# Minibinder edits against bacterial flavodoxin

Target, bacterial flavodoxin: MKSAIFYYSRTGKTRFLAEKLQQELGGDLVEIRDLKKRRGPFGFLRGARDAHLGLNTEVAPSGFDLSKYELIILGTPVWASSPTPALNTFLQTCNLMDKKVIIFVTSRGTGYRQAIDILKGKVEAKGGKVVGVGSVKTWLRGKKYLFRAGVELAKLWKTDIEALKH

Starting minibinder: MLIFALYFRVSDSELILVGVFLAKSPEQFLNFIREVFGEEKNVVYAEISKEQMEELRKRGTLVIDLDDEDDEED

All structures and outcomes here were computed rather than measured, with each effect resting on a prediction model's score for the interface.

1. The first variant made F32R + D71P in the starting binder. Phe32, in its first helix, had packed against target Pro41, Phe42 and Leu45, while Asp71, in its tail, formed salt bridges with target Arg10 and Arg39. The pair was predicted to impair binding severely. No reliable bound arrangement emerged. A charge on a nonpolar patch or the loss of the salt bridges could each have been responsible.

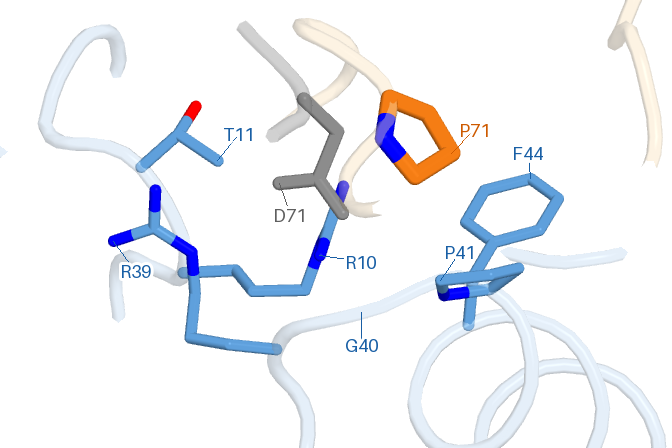
D71P near target Arg10, Arg39 and Gly40, with the old side chain gray, the new one orange and the target's residues blue. Only one of the repeated predictions is pictured each time, with dashes for its possible hydrogen bonds; the text counts only contacts that most of the models share.

2. V36D + F37E changed neighbors in the first helix, both of which lay against target Leu45 and Arg49, with Val36 also reaching target Arg46. By the score, this variant was far inferior to the current lead, still the starting design. It could not be placed with confidence. Despite the nearby arginines, this surface probably needs nonpolar cover more than opposite charges.

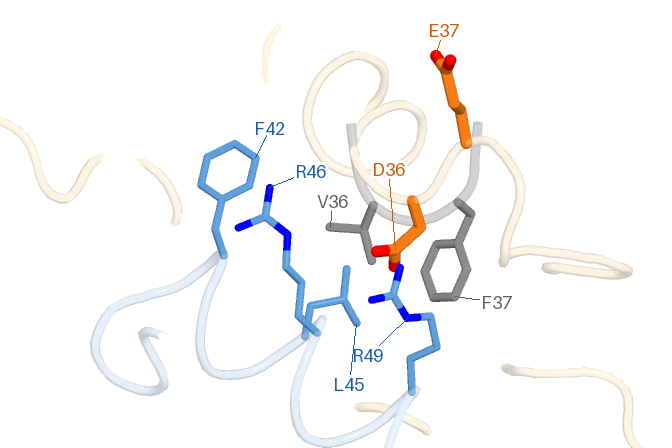
V36D + F37E laid onto the earlier design's pose, beside target Leu45, Arg46 and Arg49.

3. I64V shortened a residue in the fourth strand that rested on target Pro41 and Phe44. Predicted binding was essentially unchanged, and the edit was not kept. Valine reached both partners, suggesting that isoleucine's extra carbon added little.

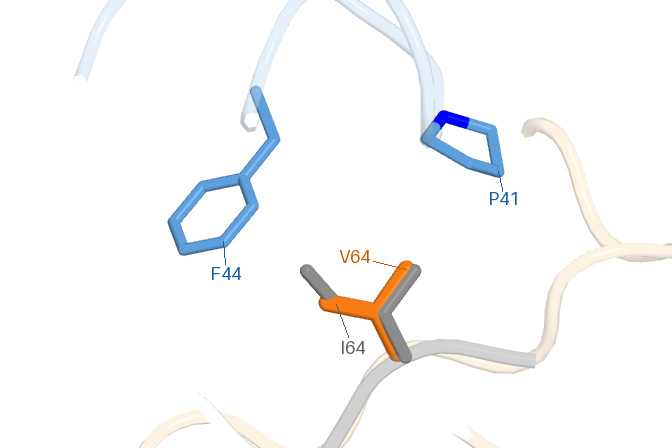
I64V beside target Pro41 and Phe44.

4. In L62G + D65L, the binder's loop residue Leu62 had contacted target Phe44 and Arg108, while Asp65, in the fourth strand, only grazed target Pro41. The variant was inferior by the score. Gly62 lost Phe44 and scarcely reached Arg108, and Leu65 stayed peripheral. Lost packing or a looser loop seems the likelier cause, although the edits were not separated.

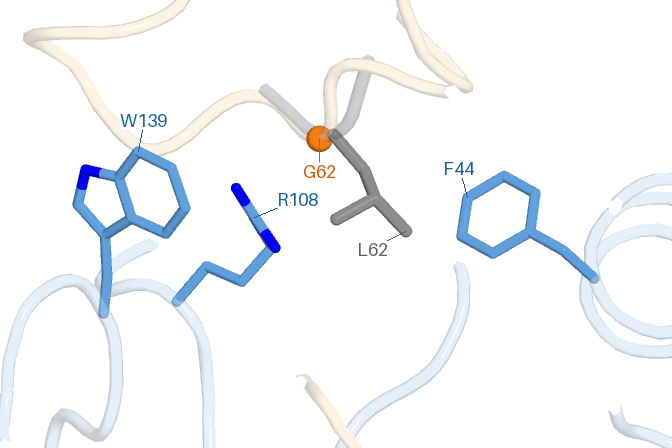
L62G with target Phe44, Arg108 and Trp139.

5. F32H exchanged the ring lying on target Pro41, Phe42 and Leu45 for a smaller, more polar one. This was predicted to impair binding. His32 kept Phe42 and Leu45 but lost Pro41. Among other shifts, binder Leu6 left target Leu45 and binder Phe21 moved onto it. Histidine probably matched this oily patch less well than phenylalanine.

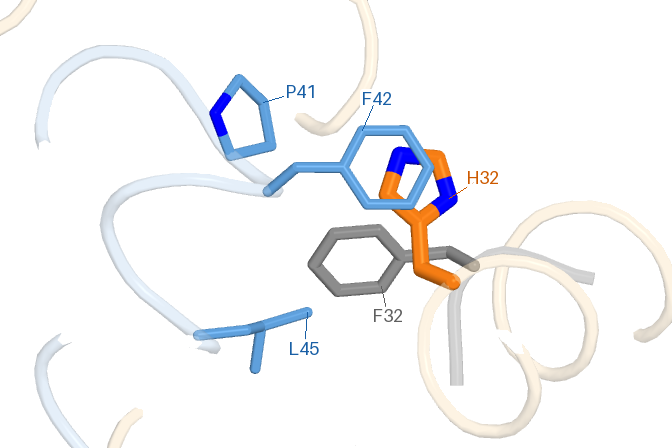
F32H against target Pro41, Phe42 and Leu45.

6. V36S + L66F altered the helical valine that met target Leu45, Arg46 and Arg49, along with a loop leucine that brushed target Pro41. The score put this variant far below the current lead, and no dependable complex was modelled. Both variants with a polar residue at binder position 36 had now fared poorly, which hints at a need for nonpolar packing, though each carried a second edit.

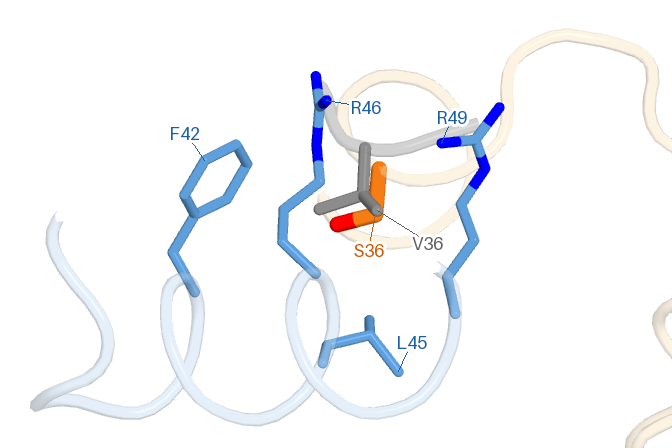
V36S among target Phe42, Leu45, Arg46 and Arg49.

7. T61S removed a methyl group from a loop residue in marginal contact with target Trp139. The score hardly moved, and the current lead stayed. Ser61 only skimmed target Arg108 and Trp139, so the methyl apparently did little at the interface.

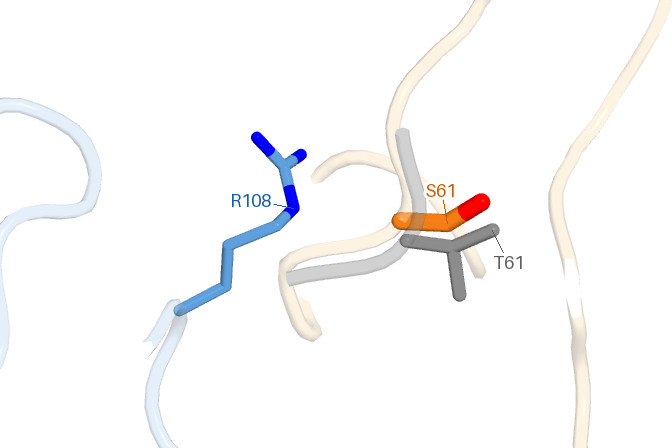
T61S near target Arg108.

8. F32K put lysine in place of the helical phenylalanine covering target Pro41, Phe42 and Leu45. A large loss of binding was predicted, with no trustworthy placement of the binder. Here the edit stood alone, so lysine at this position was enough to do the damage, probably because burying its charge among nonpolar side chains is costly.

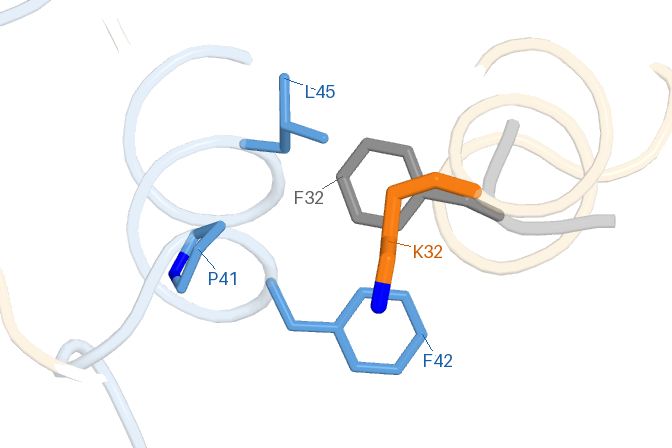
F32K facing target Pro41, Phe42 and Leu45.

9. V18L lengthened a residue in the second strand that touched target Phe44. The result was inferior by the score. Leu18 met target Leu45 instead, and binder Phe8 lost its packing against target Ala48 and Arg49. Although the chemistry stayed hydrophobic, the longer side chain may have nudged the binder's sheet out of position.

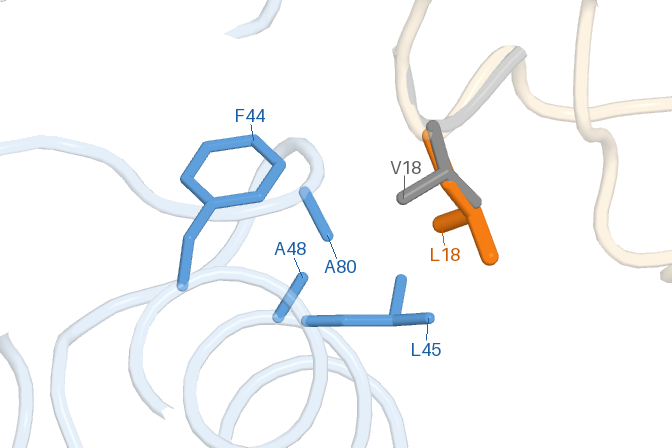
V18L with target Phe44, Leu45, Ala48 and Ala80.

10. E73F replaced a tail glutamate that formed a salt bridge with target Lys13, lay against target Arg108 and Trp139, and made backbone hydrogen bonds to target Arg10 and Thr11. The edit was predicted to improve binding, and this variant became the current lead. Phe73 kept the backbone bonds and settled against target Phe44, Trp79 and Arg108. The salt bridge went, as did hydrogen bonds from binder Asp71 to target Arg39 and Gly40. An uncharged residue may suit these aromatic surroundings, though the gain could reflect either removing the acid or adding the ring.

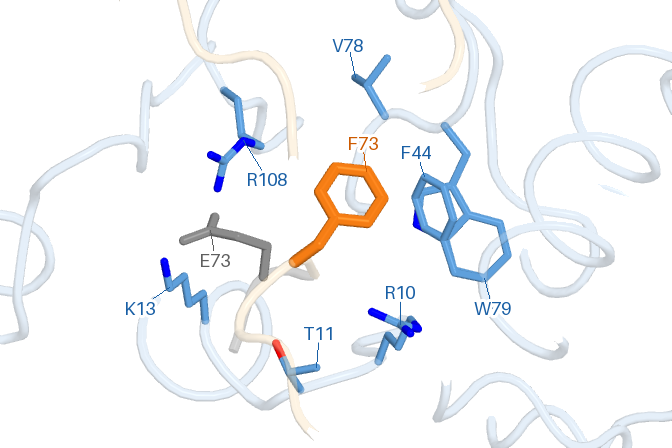
E73F among target Arg10, Thr11, Lys13, Phe44, Trp79 and Arg108.

11. S49T + F73L changed a binder loop serine with no stable target contact and the new phenylalanine lying on target Phe44, Trp79 and Arg108. Together they were predicted to impair binding relative to the current lead. Leu73 retained the backbone bonds and two packing partners but missed Trp79. Leucine may have fitted this spot less well, but an indirect effect of S49T could not be excluded.

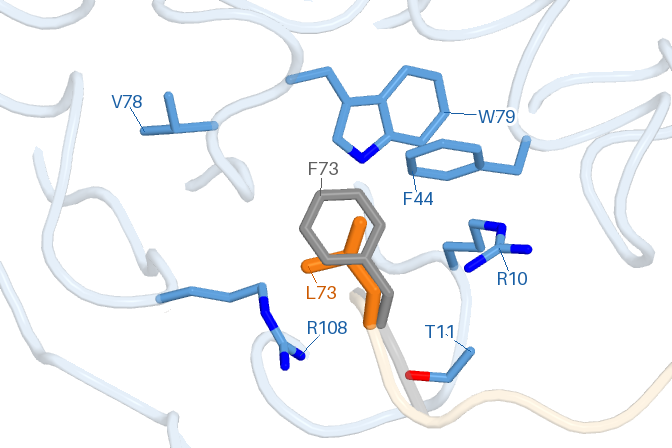
F73L beside target Phe44, Trp79 and Arg108.

12. I33L moved the branch point of a residue in the first helix that only just reached target Leu45. The variant scored level with the current lead and was set aside. Leu33 was equally marginal, which probably explains why the swap mattered so little.

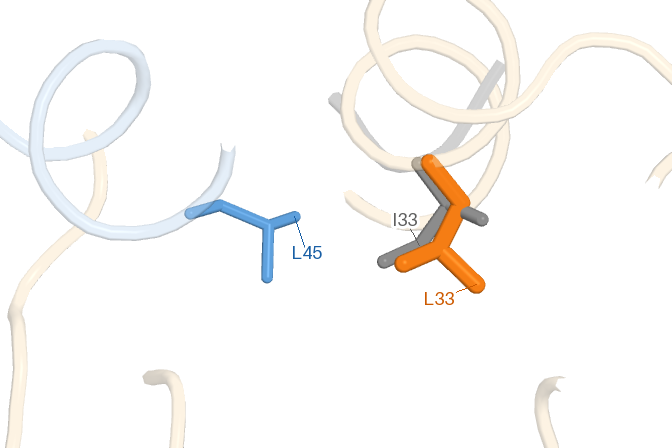
I33L near target Leu45.

13. F21M + I64L edited the second and fourth strands, where both old residues contacted target Phe44 and Ile64 also met target Pro41. This variant proved far inferior by the score. Met21 switched to target Leu45, Leu64 added Leu45 to its existing partners, and binder Val36 lost its packing against target Arg49. Less cover on Phe44 and crowding around Leu45 are plausible causes, with neither edit singled out.

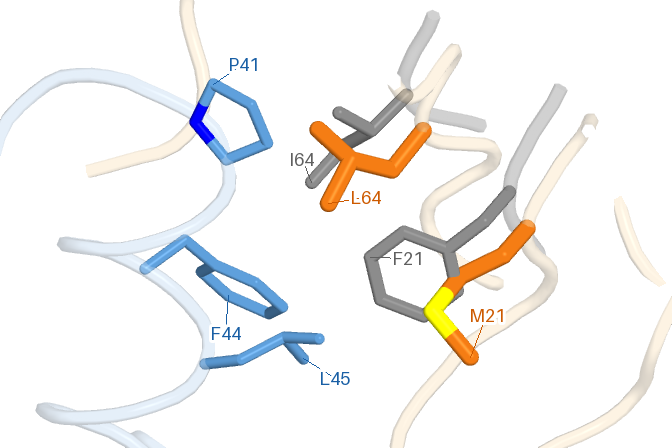
F21M + I64L around target Pro41, Phe44 and Leu45.

14. R9H + E72N changed an arginine in the first strand that grazed target His52 and a tail glutamate whose backbone hydrogen-bonded to target Thr11. Predicted binding stayed about the same, so neither edit was retained. Asn72 preserved the bond, as one might expect of a backbone contact. His9 gained a backbone bond to His52, and a few contacts appeared elsewhere, including binder Ile16 with target Ala80, without evident benefit.

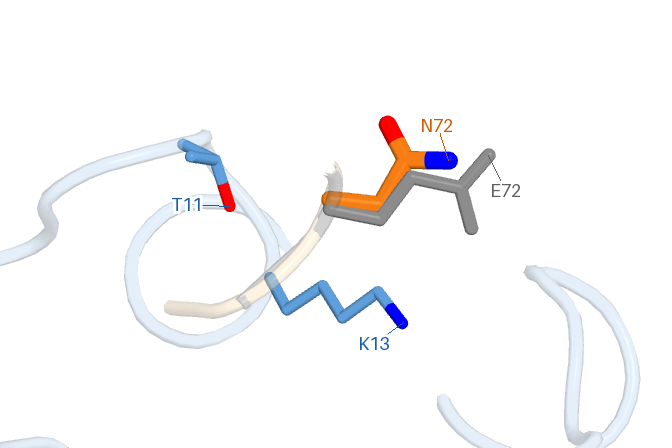
E72N next to target Thr11 and Lys13.

15. L6Q + F32P altered two residues resting on target Leu45: Leu6 in the first strand, and Phe32, which also covered target Pro41 and Phe42. The combination was predicted to impair binding greatly. Gln6 hardly reached Leu45, and Pro32 held only Phe42. Binder Phe21 and Leu66 picked up contacts with the vacated residues but did not make up the loss. Both edits removed nonpolar bulk, and proline may also have strained the helix.

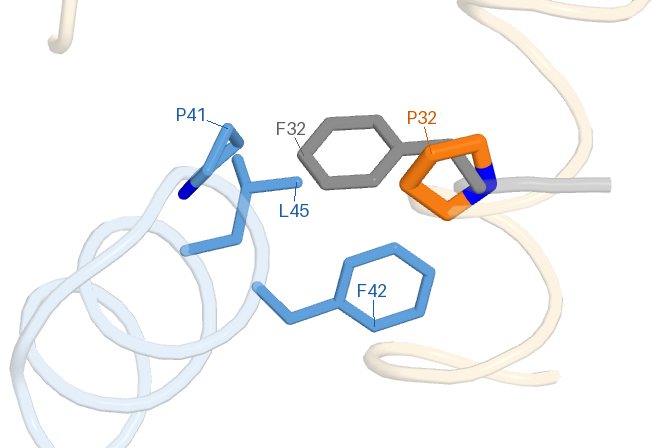
F32P beside target Pro41, Phe42 and Leu45.

16. I64V came up again, now alongside binder Phe73, trimming the strand residue that touched target Pro41 and Phe44. The score showed no real difference, and isoleucine stayed. Valine again held both contacts, suggesting that either of these β-branched side chains fits.

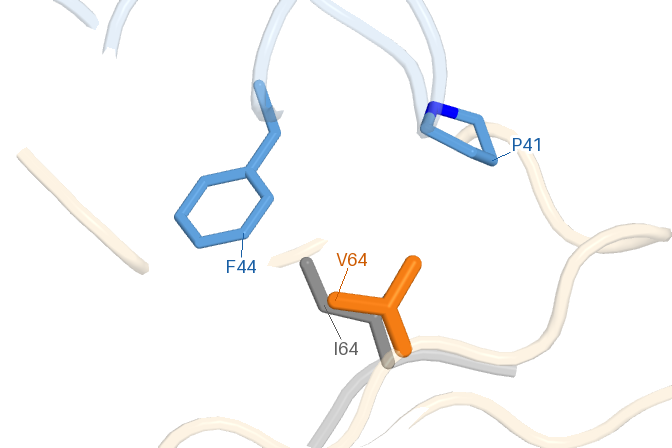
I64V with target Pro41 and Phe44.

17. T61V + F73A changed a loop threonine that brushed target Arg108 and the tail ring lying against target Phe44, Trp79 and Arg108. By the score, the variant was comparable to the current lead, which remained in place. Val61 stayed peripheral, and Ala73 kept only the backbone bonds to target Arg10 and Thr11. The contacts do not explain why this variant held up when the one with Leu73 did not. Unless T61V compensated, the earlier gain may have owed more to losing glutamate than to aromatic packing.

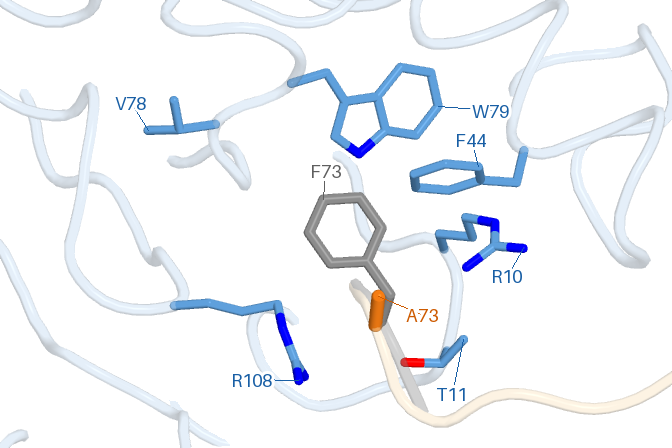
F73A among target Arg10, Thr11, Phe44, Trp79 and Arg108.

18. R9K + L62V replaced the strand arginine at the edge of target His52 and the loop leucine contacting target Phe44 and Arg108. The variant was superior by the score, and both edits passed into the current lead. Lys9 had no lasting target contact, Val62 kept only Phe44, and binder Asp71 regained its backbone bond to target Arg39. A compact valine may have preserved the useful packing while letting the tail settle, but the credit belongs to the pair.

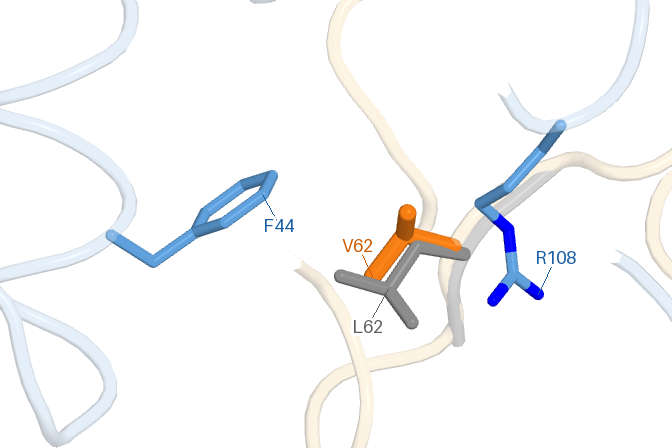
L62V beside target Phe44 and Arg108.

19. L6W put tryptophan in the first strand where leucine had rested on target Leu45. It was predicted to impair binding sharply and was not kept. Trp6 still contacted Leu45, so the contacts alone give no explanation. The large ring may have been too bulky for the space.

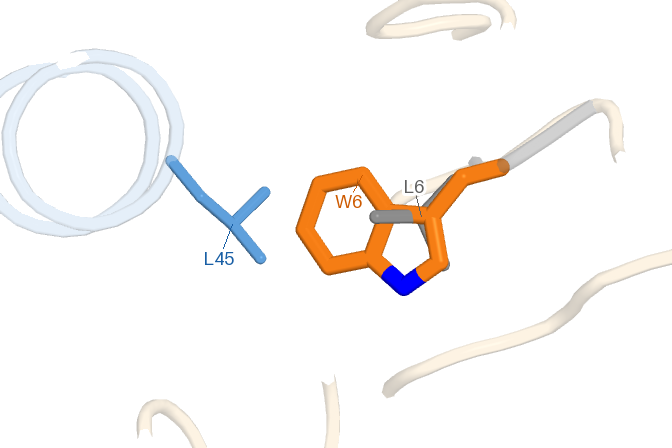
L6W against target Leu45.

The best design overall carried R9K + L62V + E73F and was far superior to the start by the score, with a confidently predicted interface.

Final minibinder: MLIFALYFKVSDSELILVGVFLAKSPEQFLNFIREVFGEEKNVVYAEISKEQMEELRKRGTVVIDLDDEDDEFD

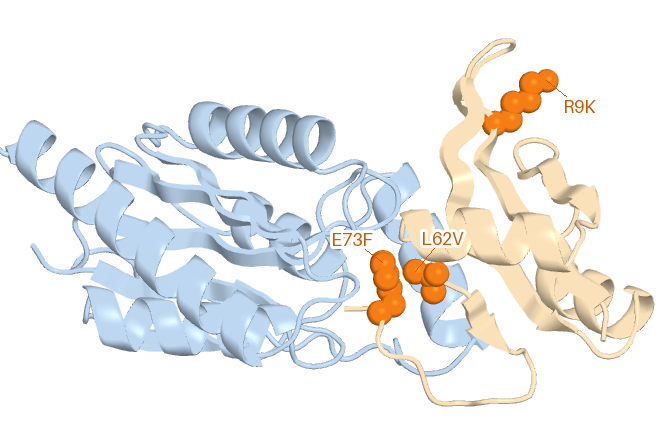
The whole final complex, with the target pale blue, the binder pale orange and the side chains changed by R9K + L62V + E73F as orange spheres.

Against this target, the predictions favor closely fitted nonpolar cover over its helical residues Pro41, Phe42, Phe44 and Leu45. The clearest requirement was at binder position 32, where phenylalanine beat every alternative tried. Binder Leu6, Val36 and Phe37 completed the cover of target Leu45, and binder Phe8 extended it toward target Ala48, Arg49 and His52. Around target Phe44, the favored binder residues were the aromatic Phe21 and compact β-branched side chains: Val18, Val62, and isoleucine or valine at position 64.

The favored designs also laid the binder's tail along target Ser9 to Thr14. Binder Asp71 paired with target Arg10, binder positions 72 and 73 supplied backbone hydrogen bonds, and binder Asp74 sat in a network of hydrogen bonds, although no edit tested it. At position 73, phenylalanine was preferred to glutamate, but its ring may be dispensable.

The predictions argue against charged or polar residues on the hydrophobic patch and against larger side chains at binder positions 6 and 18. On the weaker evidence of paired edits, they also discourage proline at position 32, glycine at position 62, and Met21 combined with Leu64. Conservative swaps at the binder's peripheral positions 33 and 61 are expected to change little.